Researcher: The target is Mini-ribonuclease 3 from Lachnospiraceae, possibly just one domain. Where does our antibody Fv sit?

Modeller: On a highly charged surface of helices and adjoining loops. Every structure and binding effect here is computed, so however plausible, none is a measurement.

Researcher: The target sequence is: MSLRLPPKDWTQYPPLSLAWIGDTVYDLIVRSVLLRRGMTNPDRLHRKASGIVNARSQAALMGRIRERLTEEERAVYRRGRNAKPAHKAKNAEIVEYLEATGFECLIGYLYLTRQYERLMELVREQLEA

The starting Fv is: VH: QVQLVQSGGGLVKPGGSLRLSCAASGFNFKSYAMSWIRQAPGKGLEWVSDINIDGSSTEYADFVKGRLTISRDNVKNSMYLHMNSLRVEDTAVYYCARQYAGAYVWGQGTLVTVSA VL: EIVMTQSPGTLSLSPGETATLSCRASQMVYSNYLAWYQQRRGQAPRLLIYGASTRDTDTPDRFRGSGSGTDFILTISRLEPEDFAVYYCQYNYENDRTFGQGTKLEIK

Modelled complex:
């Protein structure tokens, strides 16, 4: 981040706004890793990236990391997951979407608080696959 | 390879106390939440307690009512269950477990028998 | 509180056959937090399947998990003698930390 901005308490920031930036941050990380690995075909890059950044894959990764979170990180994930009504629990796709939103909220938080090493630690398994 | 080696079980009288131990190896112990689960003879599995990665948050099943205390020592890669005011219905095999993706990886179990 | 109900209670089959074990949740549950365990007599439970359908590293591929919502299935193809054991499903999400009551798979 090249801009000099005042510090902010991101723990109170709106969770859907954190998820909004987290979506972009995660996509950027995924694309950067794929290019670093030397993949050159644009159609393959697009398909591979889409398979990693979609809501289903994010929800699956969230399930693999949830027990490794600190209480602060878990609270941020929960705020993102619970930011939208979940009263329509008849559809597993809705729960999957909420899990992905919680994941993106966590990623946005870690990015904005400059916890880059922690962010990479949590997503490494998915990216090395 | 994940290994959870348990010790500390045995026979005690009602009202007695025990400390169960669980020694972890083959994974980064301090990075994972841990659990205790029990199984009474001839019965199913029951969740007992959870502890987060640094021990700052613990949870207990209602039936233990503050009689059990979970703790961990991330320097010694060990988890403990301190059991007090034991009752006959606490007789069970107690398993320590590492949490992963909502599931458990189990130790070998430790029998606790509470009998007059 | 979510209740996990397994059926049948006991299933009697011969080696070589296929077992189908059912686990039903009292409400819709998220499949990413549904797991299956095998417990042989006198042993600790062993993780077979997590995320409803993902096999643990040492789980043979004759074990398959499927289902979503309220209904989940463990299928064991080409039963081997060591497969005759008790099987538990489990759901662990938020404040729900529940096991099914188990299905005993026994040799006919």
């Amino acid at each position: 981040m090249s801009l000099r901005l005042p510090p902010k308490d991101w723990t109170q920031y709106p969770p859907l706004s954190l998820a909004w930036i987290g979506d972009t941050v995660y996509d950027l990380i995924v694309r950067s890793v794929l290019l670093r690995r030397g993949m050159t075909n644009p159609d393959r890059l697009h398909r591979k990236a889409s398979g990693i950044v979609n809501a289903r894959s994010q929800a699956a990764l969230m399930g693999r990391i949830r027990e490794r979170l600190t209480e602060e990180e878990r609270a941020v994930y929960r705020r993102g997951r619970n930011a939208k009504p979940a009263h329509k629990a008849k559809n597993a796709e809705i729960v999957e979407y909420l899990e992905a939103t919680g994941f993106e909220c966590l990623i946005g938080y870690l990015y904005l608080t400059r916890q880059y090493e922690r962010l990479m630690e949590l997503v490494r398994e998915q990216l090395e696959a | 390879q994940v290994q959870l080696v348990q010790s500390g079980g045995g026979l005690v009288k009602p009202g007695g106390s025990l400390r169960l131990s669980c020694a972890a190896s083959g994974f980064n112990f301090k990075s994972y939440a841990m659990s205790w689960i029990r199984q009474a003879p001839g019965k199913g599995l029951e969740w007992v307690s959870d502890i987060n990665i640094d021990g700052s948050s613990t949870e207990y099943a209602d039936f233990v009512k503050g009689r059990l205390t979970i703790s961990r020592d991330n320097v010694k890669n060990s988890m403990y269950l301190h059991m007090n005011s034991l009752r006959v219905e606490d007789t069970a095999v107690y398993y320590c477990a590492r949490q992963y993706a909502g599931a458990y990886v189990w130790g070998q179990g430790t029998l606790v028998t509470v009998s007059a | 509180e979510i209740v996990m109900t397994q059926s049948p209670g006991t299933l009697s089959l011969s080696p070589g056959e296929t077992a189908t074990l059912s686990c039903r949740a009292s409400q819709m549950v998220y499949s990413n937090y549904l797991a299956w365990y095998q417990q042989r007599r006198g042993q600790a439970p062993r993780l077979l399947i997590y995320g409803a359908s993902t096999r643990d590293t040492d789980t043979p591929d004759r074990f398959r998990g499927s289902g979503s919502g309220t209904d989940f299935i463990l299928t064991i193809s080409r039963l081997e003698p060591e497969d005759f054991a008790v099987y538990y499903c489990q759901y662990n999400y938020e404040n729900d930390r529940t096991f099914g009551q188990g299905t005993k798979l026994e040799i006919k």

Numbering is sequential along each chain. Residues marked VH or VL are the binder's; the others are the target's.

Round one is VH I53V with VL N32D/Y33A. VH Ile53 packs against Arg68, Leu69 and Thr70. VL Asn32 grazes Ala59 and Ala60, while VL Tyr33 rests on Gly63 and Arg66 and hydrogen-bonds to Glu99. What's the binding outcome?

Modeller: A predicted reduction. VH Val53 loses Leu69, VL Asp32 only brushes Ala60, and VL Ala33 makes no lasting contact. Hydrogen bonds from VL Asn92 to Arg66 and VL Tyr93 to Arg81 also disappear. Uncompensated losses probably explain it.

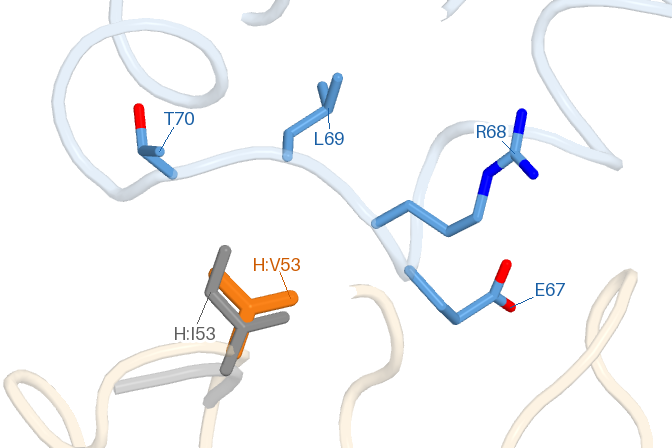
VH I53V beside Arg68, Leu69 and Thr70, with old side chains gray, new ones orange and target residues blue. Only one of the repeated predictions is pictured each time, with dashes for its possible hydrogen bonds; the description keeps to bonds found in a majority of the models.

Researcher: Back on the starting design, round two is VH A101D/G102K with VL Y33E. Both VH residues hydrogen-bond to Glu67 through their backbones, and VL Tyr33 bonds to Glu99. What does this do to affinity?

Modeller: Lowers it sharply in the prediction, leaving no trustworthy pose. The new acids could be repelled by Glu67 and Glu99.

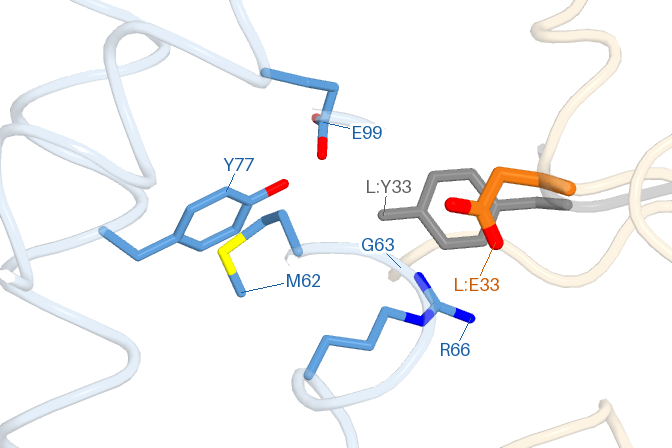
VL Y33E overlaid on the earlier pose, near Gly63, Arg66 and Glu99.

Researcher: Round three is VH S31D/Q99Y with VL Y30W. VH Ser31 skims Glu67 and Arg68, VH Gln99 lies against Glu67, and VL Tyr30 covers Val95, Glu96 and Glu99. Would this mature affinity?

Modeller: No, predicted affinity erodes badly, and the placement is uncertain. Larger rings may crowd the interface, and the added acid may disfavor Glu67.

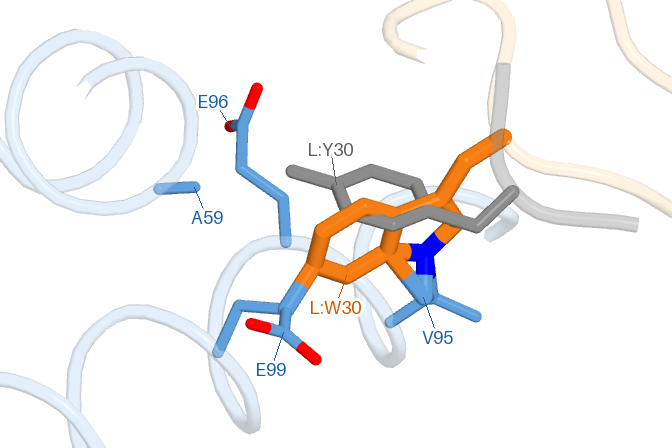
VL Y30W with Val95, Glu96 and Glu99.

Researcher: Round four is VH S31T with VL N95D/R97H. VH Ser31 has only those glancing contacts, and neither VL residue steadily touches the target. Does this cost us anything?

Modeller: Yes, modelled binding drops. VH Thr31 grazes Arg68 and Glu121, and both VL positions stay out of contact. The contacts don't explain the loss.

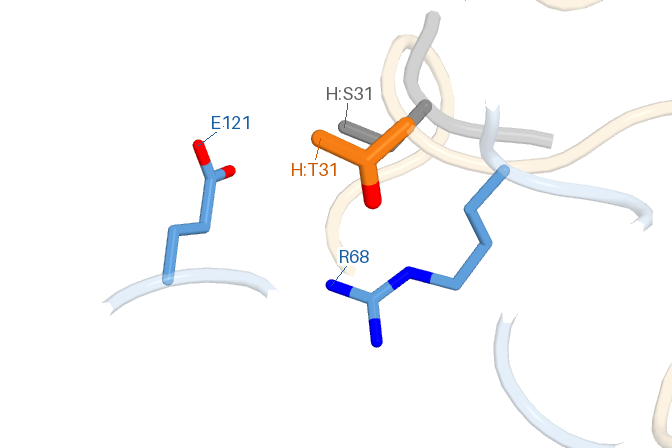
VH S31T with Arg68 and Glu121.

Researcher: Round five is VL N32L/N92D/Y93F. VL Asn32 brushes Ala59 and Ala60, VL Asn92 makes a backbone hydrogen bond to Arg66, and VL Tyr93 packs against and bonds to Arg81 and Glu99. My colleague expects poorer binding than the running best. Is that true?

Modeller: Yes, the prediction is far poorer, with no dependable pose. Phenylalanine lacks tyrosine's hydrogen-bonding hydroxyl, a plausible cause, though the mutations aren't separated.

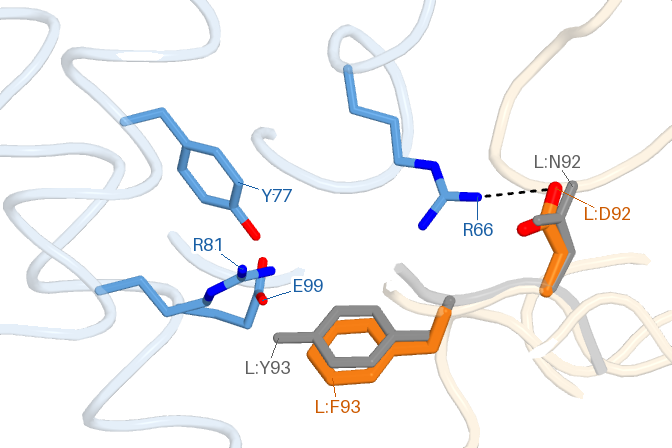
VL Y93F and N92D with Arg66, Tyr77, Arg81 and Glu99.

Researcher: Round six is VH N52Y/S56L with VL Y30V. VH Asn52 hydrogen-bonds to Glu71, which VH Ser56 skims, and VL Tyr30 covers Val95, Glu96 and Glu99. Is this predicted to bind more strongly?

Modeller: No, it appears much weaker and cannot be reliably placed. Bulky, greasier groups probably suit Glu71 poorly, and valine has little reach.

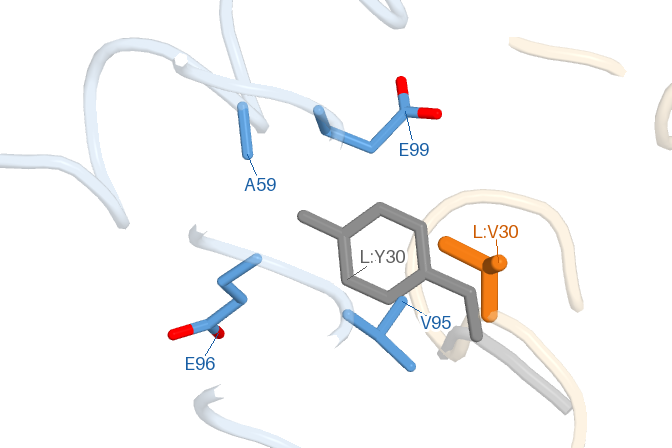
VL Y30V with Val95, Glu96 and Glu99.

Researcher: Round seven is VH S31K/S56D/A101V. VH Ser31 grazes Glu67 and Arg68, VH Ser56 grazes Glu71, and the VH Ala101 backbone bonds to Glu67. What's the outcome?

Modeller: A large predicted reduction, with the pose in doubt. Aspartate may repel Glu71, and branched valine may crowd the CDR-H3 loop against the helix.

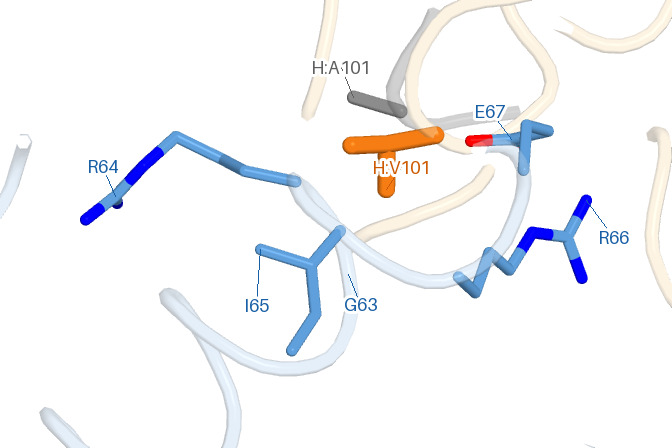
VH A101V overlaid on the earlier pose, along Gly63 to Glu67.

Researcher: Round eight is VH G102T with VL M28S/Y30R. The VH Gly102 backbone bonds to Glu67, VL Met28 leans on Lys90 and Asn91, and VL Tyr30 on Val95, Glu96 and Glu99. What happens to affinity?

Modeller: It falls steeply in the model, and no convincing pose emerges. Arginine should suit those glutamates, so losing glycine's flexibility or methionine's packing may be responsible.

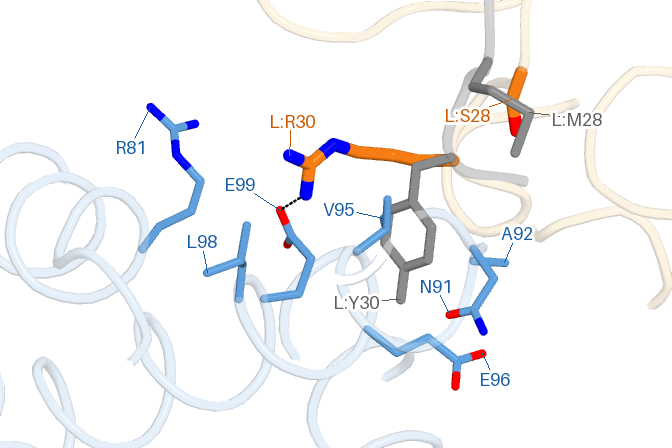
VL Y30R and M28S with Asn91, Val95, Glu96 and Glu99.

Researcher: Round nine is VH Y32W/S57N/Y100F. These residues pack against Arg68, Glu71 and Arg64, respectively. Is this an affinity-maturing change?

Modeller: Yes, predicted affinity improves, and this becomes the running best. VH Trp32 keeps Arg68 and VH Asn57 keeps Glu71, while VH Phe100 leaves Arg64 and just brushes Glu67. Tryptophan's broader ring may support the arginine better, but the contacts show no obvious gain, and no mutation is isolated.

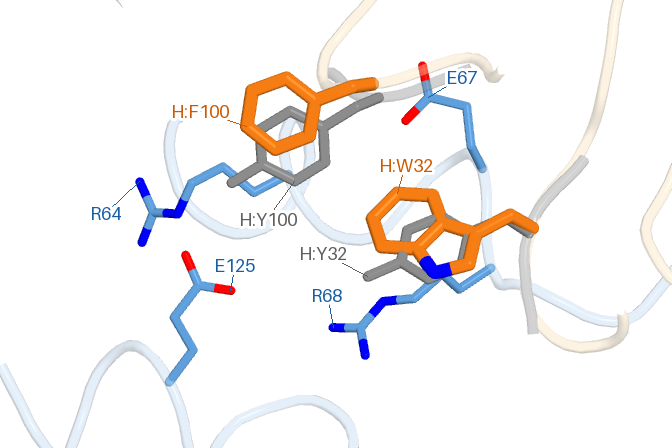
VH Y32W and Y100F with Arg64, Glu67 and Arg68.

Researcher: Carrying those forward, round ten is VH S31I/I53F with VL Y30L. VH Ser31 skims Glu67 and Arg68, VH Ile53 now rests on Arg68 and Thr70, and VL Tyr30 still covers Val95, Glu96 and Glu99. Is there a cost?

Modeller: Yes, a heavy one in computed binding, with no reliable placement. All three replacements are hydrophobic and may bury charges without pairing them.

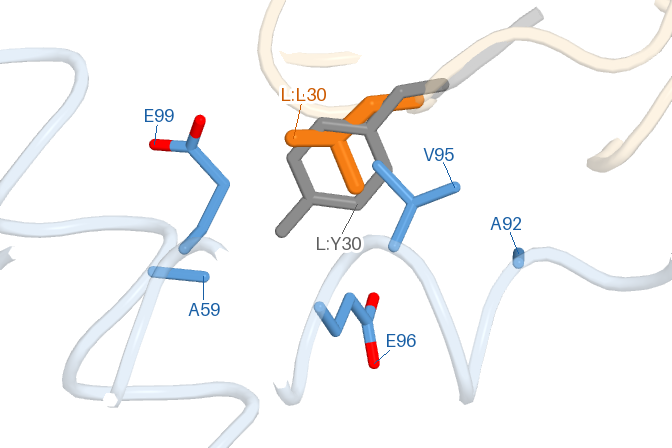
VL Y30L with Val95, Glu96 and Glu99.

Researcher: Round eleven is VH I53V/F100L with VL N32R. VH Ile53 touches Arg68 and Thr70, VH Phe100 grazes Glu67, and VL Asn32 grazes Ala59 and Ala60. My colleague suspects weaker binding. Your opinion?

Modeller: The prediction agrees, by a wide margin. VH Val53 keeps only Arg68, VH Leu100 still grazes Glu67, and VL Arg32 packs against both alanines. VL Tyr93 gains a hydrogen bond to Tyr77 and VL Glu94 a salt bridge to Arg78. However, VL Tyr30 loses Glu96 and Glu99, and VL Asn92 its Arg66 bond. Those losses apparently outweigh the gains.

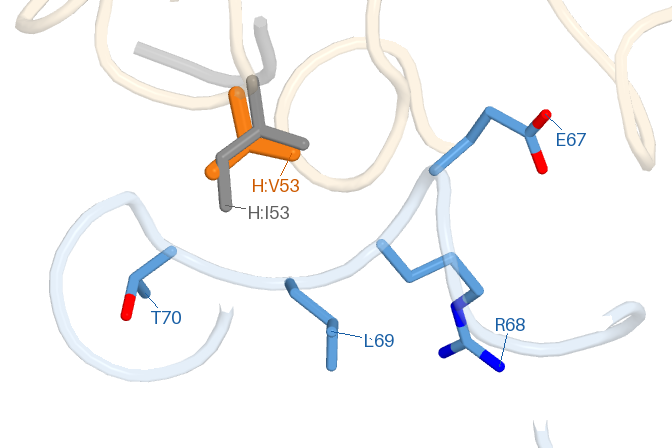
VH I53V with Arg68, Leu69 and Thr70.

Researcher: Round twelve is VH Q99K with VL Y30R/Y33A. VH Gln99 lies against Glu67, VL Tyr30 covers Val95, Glu96 and Glu99, and VL Tyr33 touches Gly63 and Arg66 and bonds to Glu99. Is stronger binding predicted?

Modeller: Yes, it appears stronger and becomes the running best. VH Lys99 forms a salt bridge with Glu67. VL Arg30 forms one with Glu99 and packs against Val95, despite nearby positive Arg81. VL Ala33 merely brushes Arg66, perhaps making room for VL Asn32, which now touches Gly63 and bonds to the Ala59 backbone. VH Ala101 gains packing against Arg64.

The salt bridges plausibly offset the loss of backbone bonds from VH Ala101 and Gly102 to Glu67, and from VL Asn92 to Arg66. Both VL mutations appeared in weaker designs earlier, so the credit belongs to the combination.

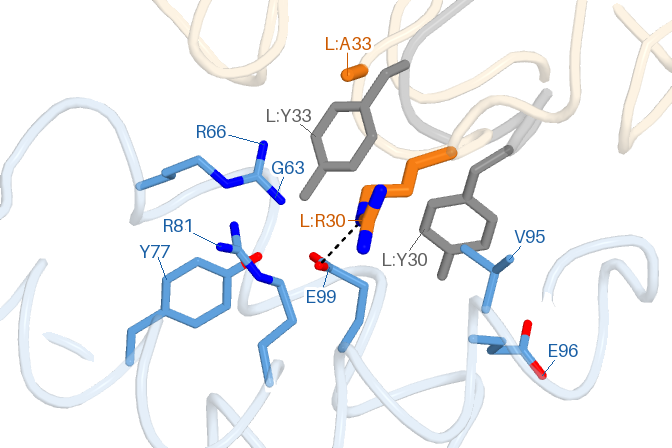
VL Y30R and Y33A with Arg66, Arg81, Val95 and Glu99.

Researcher: On that design, round thirteen is VH S56Q/N57F with VL E94Y. VH Ser56 skims Glu71, VH Asn57 packs against it, and VL Glu94 forms salt bridges with Arg78 and Arg81. What's the outcome?

Modeller: A large predicted reduction, without a credible pose. Tyrosine cannot balance those arginines' charge, and phenylalanine may suit Glu71 poorly.

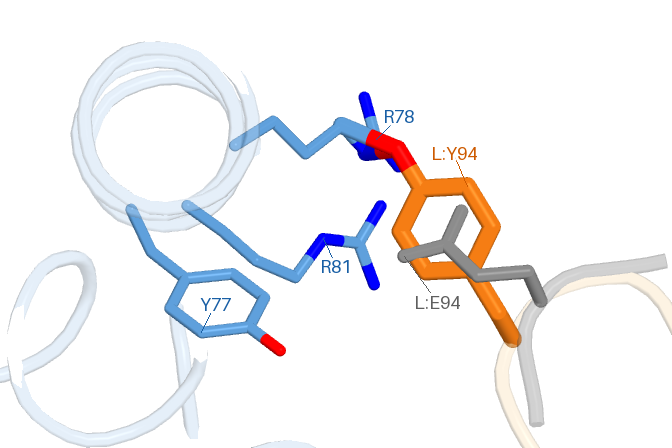
VL E94Y with Tyr77, Arg78 and Arg81.

Researcher: Round fourteen is VH N57D/F100S/G102L. VH Asn57 rests on Glu71, VH Phe100 brushes Glu67, and VH Gly102 brushes Gly63 and Glu67. What does this do to affinity?

Modeller: Lowers it greatly in the model, leaving the placement unresolved. Aspartate could repel Glu71, and leucine may not fit where glycine does.

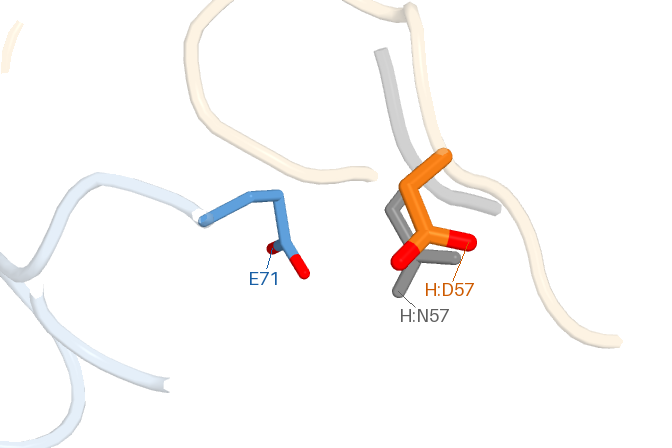
VH N57D overlaid on the earlier pose, beside Glu71.

Researcher: Round fifteen is VH S31Y with VL R30H/E94S. VH Ser31 grazes Glu67, Arg68 and Glu121, VL Arg30 pairs with Glu99, and VL Glu94 with Arg78 and Arg81. Does affinity mature?

Modeller: No, predicted affinity erodes severely, and the pose is uncertain. Serine and mostly neutral histidine probably cannot sustain those salt bridges.

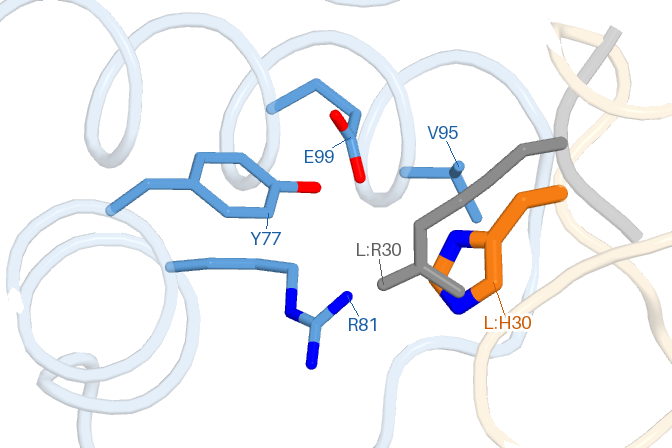
VL R30H with Arg81, Val95 and Glu99.

Researcher: Round sixteen is VH S31W/N52Y with VL E94W. VH Ser31 has the same light contacts, VH Asn52 bonds to Glu71, and VL Glu94 bridges Arg78 and Arg81. Does this cost binding?

Modeller: Yes, a great deal is predicted to be lost, with no dependable pose. Large rings replacing smaller polar groups may crowd the site, and the acid facing the arginines is gone.

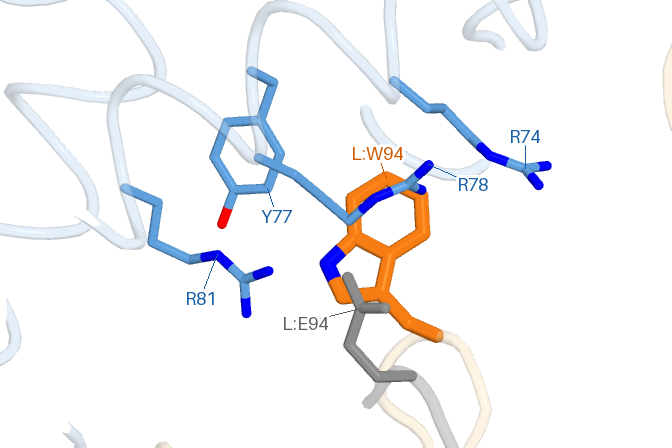
VL E94W with Tyr77, Arg78 and Arg81.

Researcher: Which design is best overall?

Modeller: The one from round twelve, carrying VH Y32W/S57N/Q99K/Y100F and VL Y30R/Y33A. It is predicted to bind far better than the start, with a confidently modelled interface.

Its sequence is: VH: QVQLVQSGGGLVKPGGSLRLSCAASGFNFKSWAMSWIRQAPGKGLEWVSDINIDGSNTEYADFVKGRLTISRDNVKNSMYLHMNSLRVEDTAVYYCARKFAGAYVWGQGTLVTVSA VL: EIVMTQSPGTLSLSPGETATLSCRASQMVRSNALAWYQQRRGQAPRLLIYGASTRDTDTPDRFRGSGSGTDFILTISRLEPEDFAVYYCQYNYENDRTFGQGTKLEIK

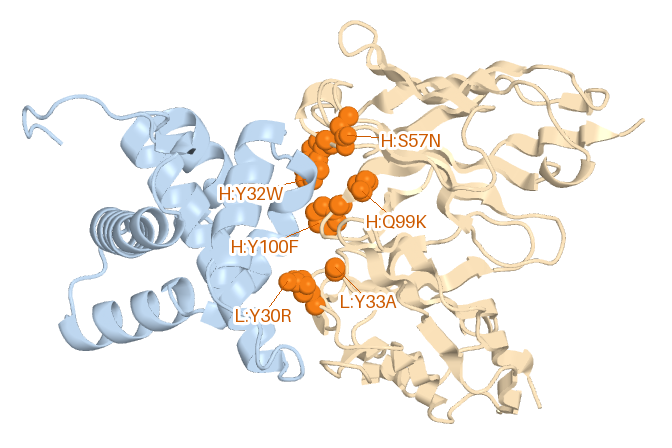
The final complex, with the target pale blue, the binder pale orange and the changed side chains as orange spheres.

Researcher: So what does this target want?

Modeller: The predictions favor matched charges: VH Lys99 at Glu67, VL Arg30 at Glu99, and VL Glu94 at Arg78 and Arg81. Around them, they favor hydrogen bonds from VL Tyr93 to Tyr77, Arg81 and Glu99, from VH Asn52 to Glu71, and from VL Asn32 to Ala59, Arg66 and Glu99. An aromatic VH Trp32 and aliphatic VH Ile53 supply packing against Arg68.

They disfavor new acids facing Glu67, Glu71 or Glu99, removing the charge of VL Glu94, and enlarging VH Ser31, Ala101 or Gly102. Since mutations always come in groups here, each single-position preference remains an inference.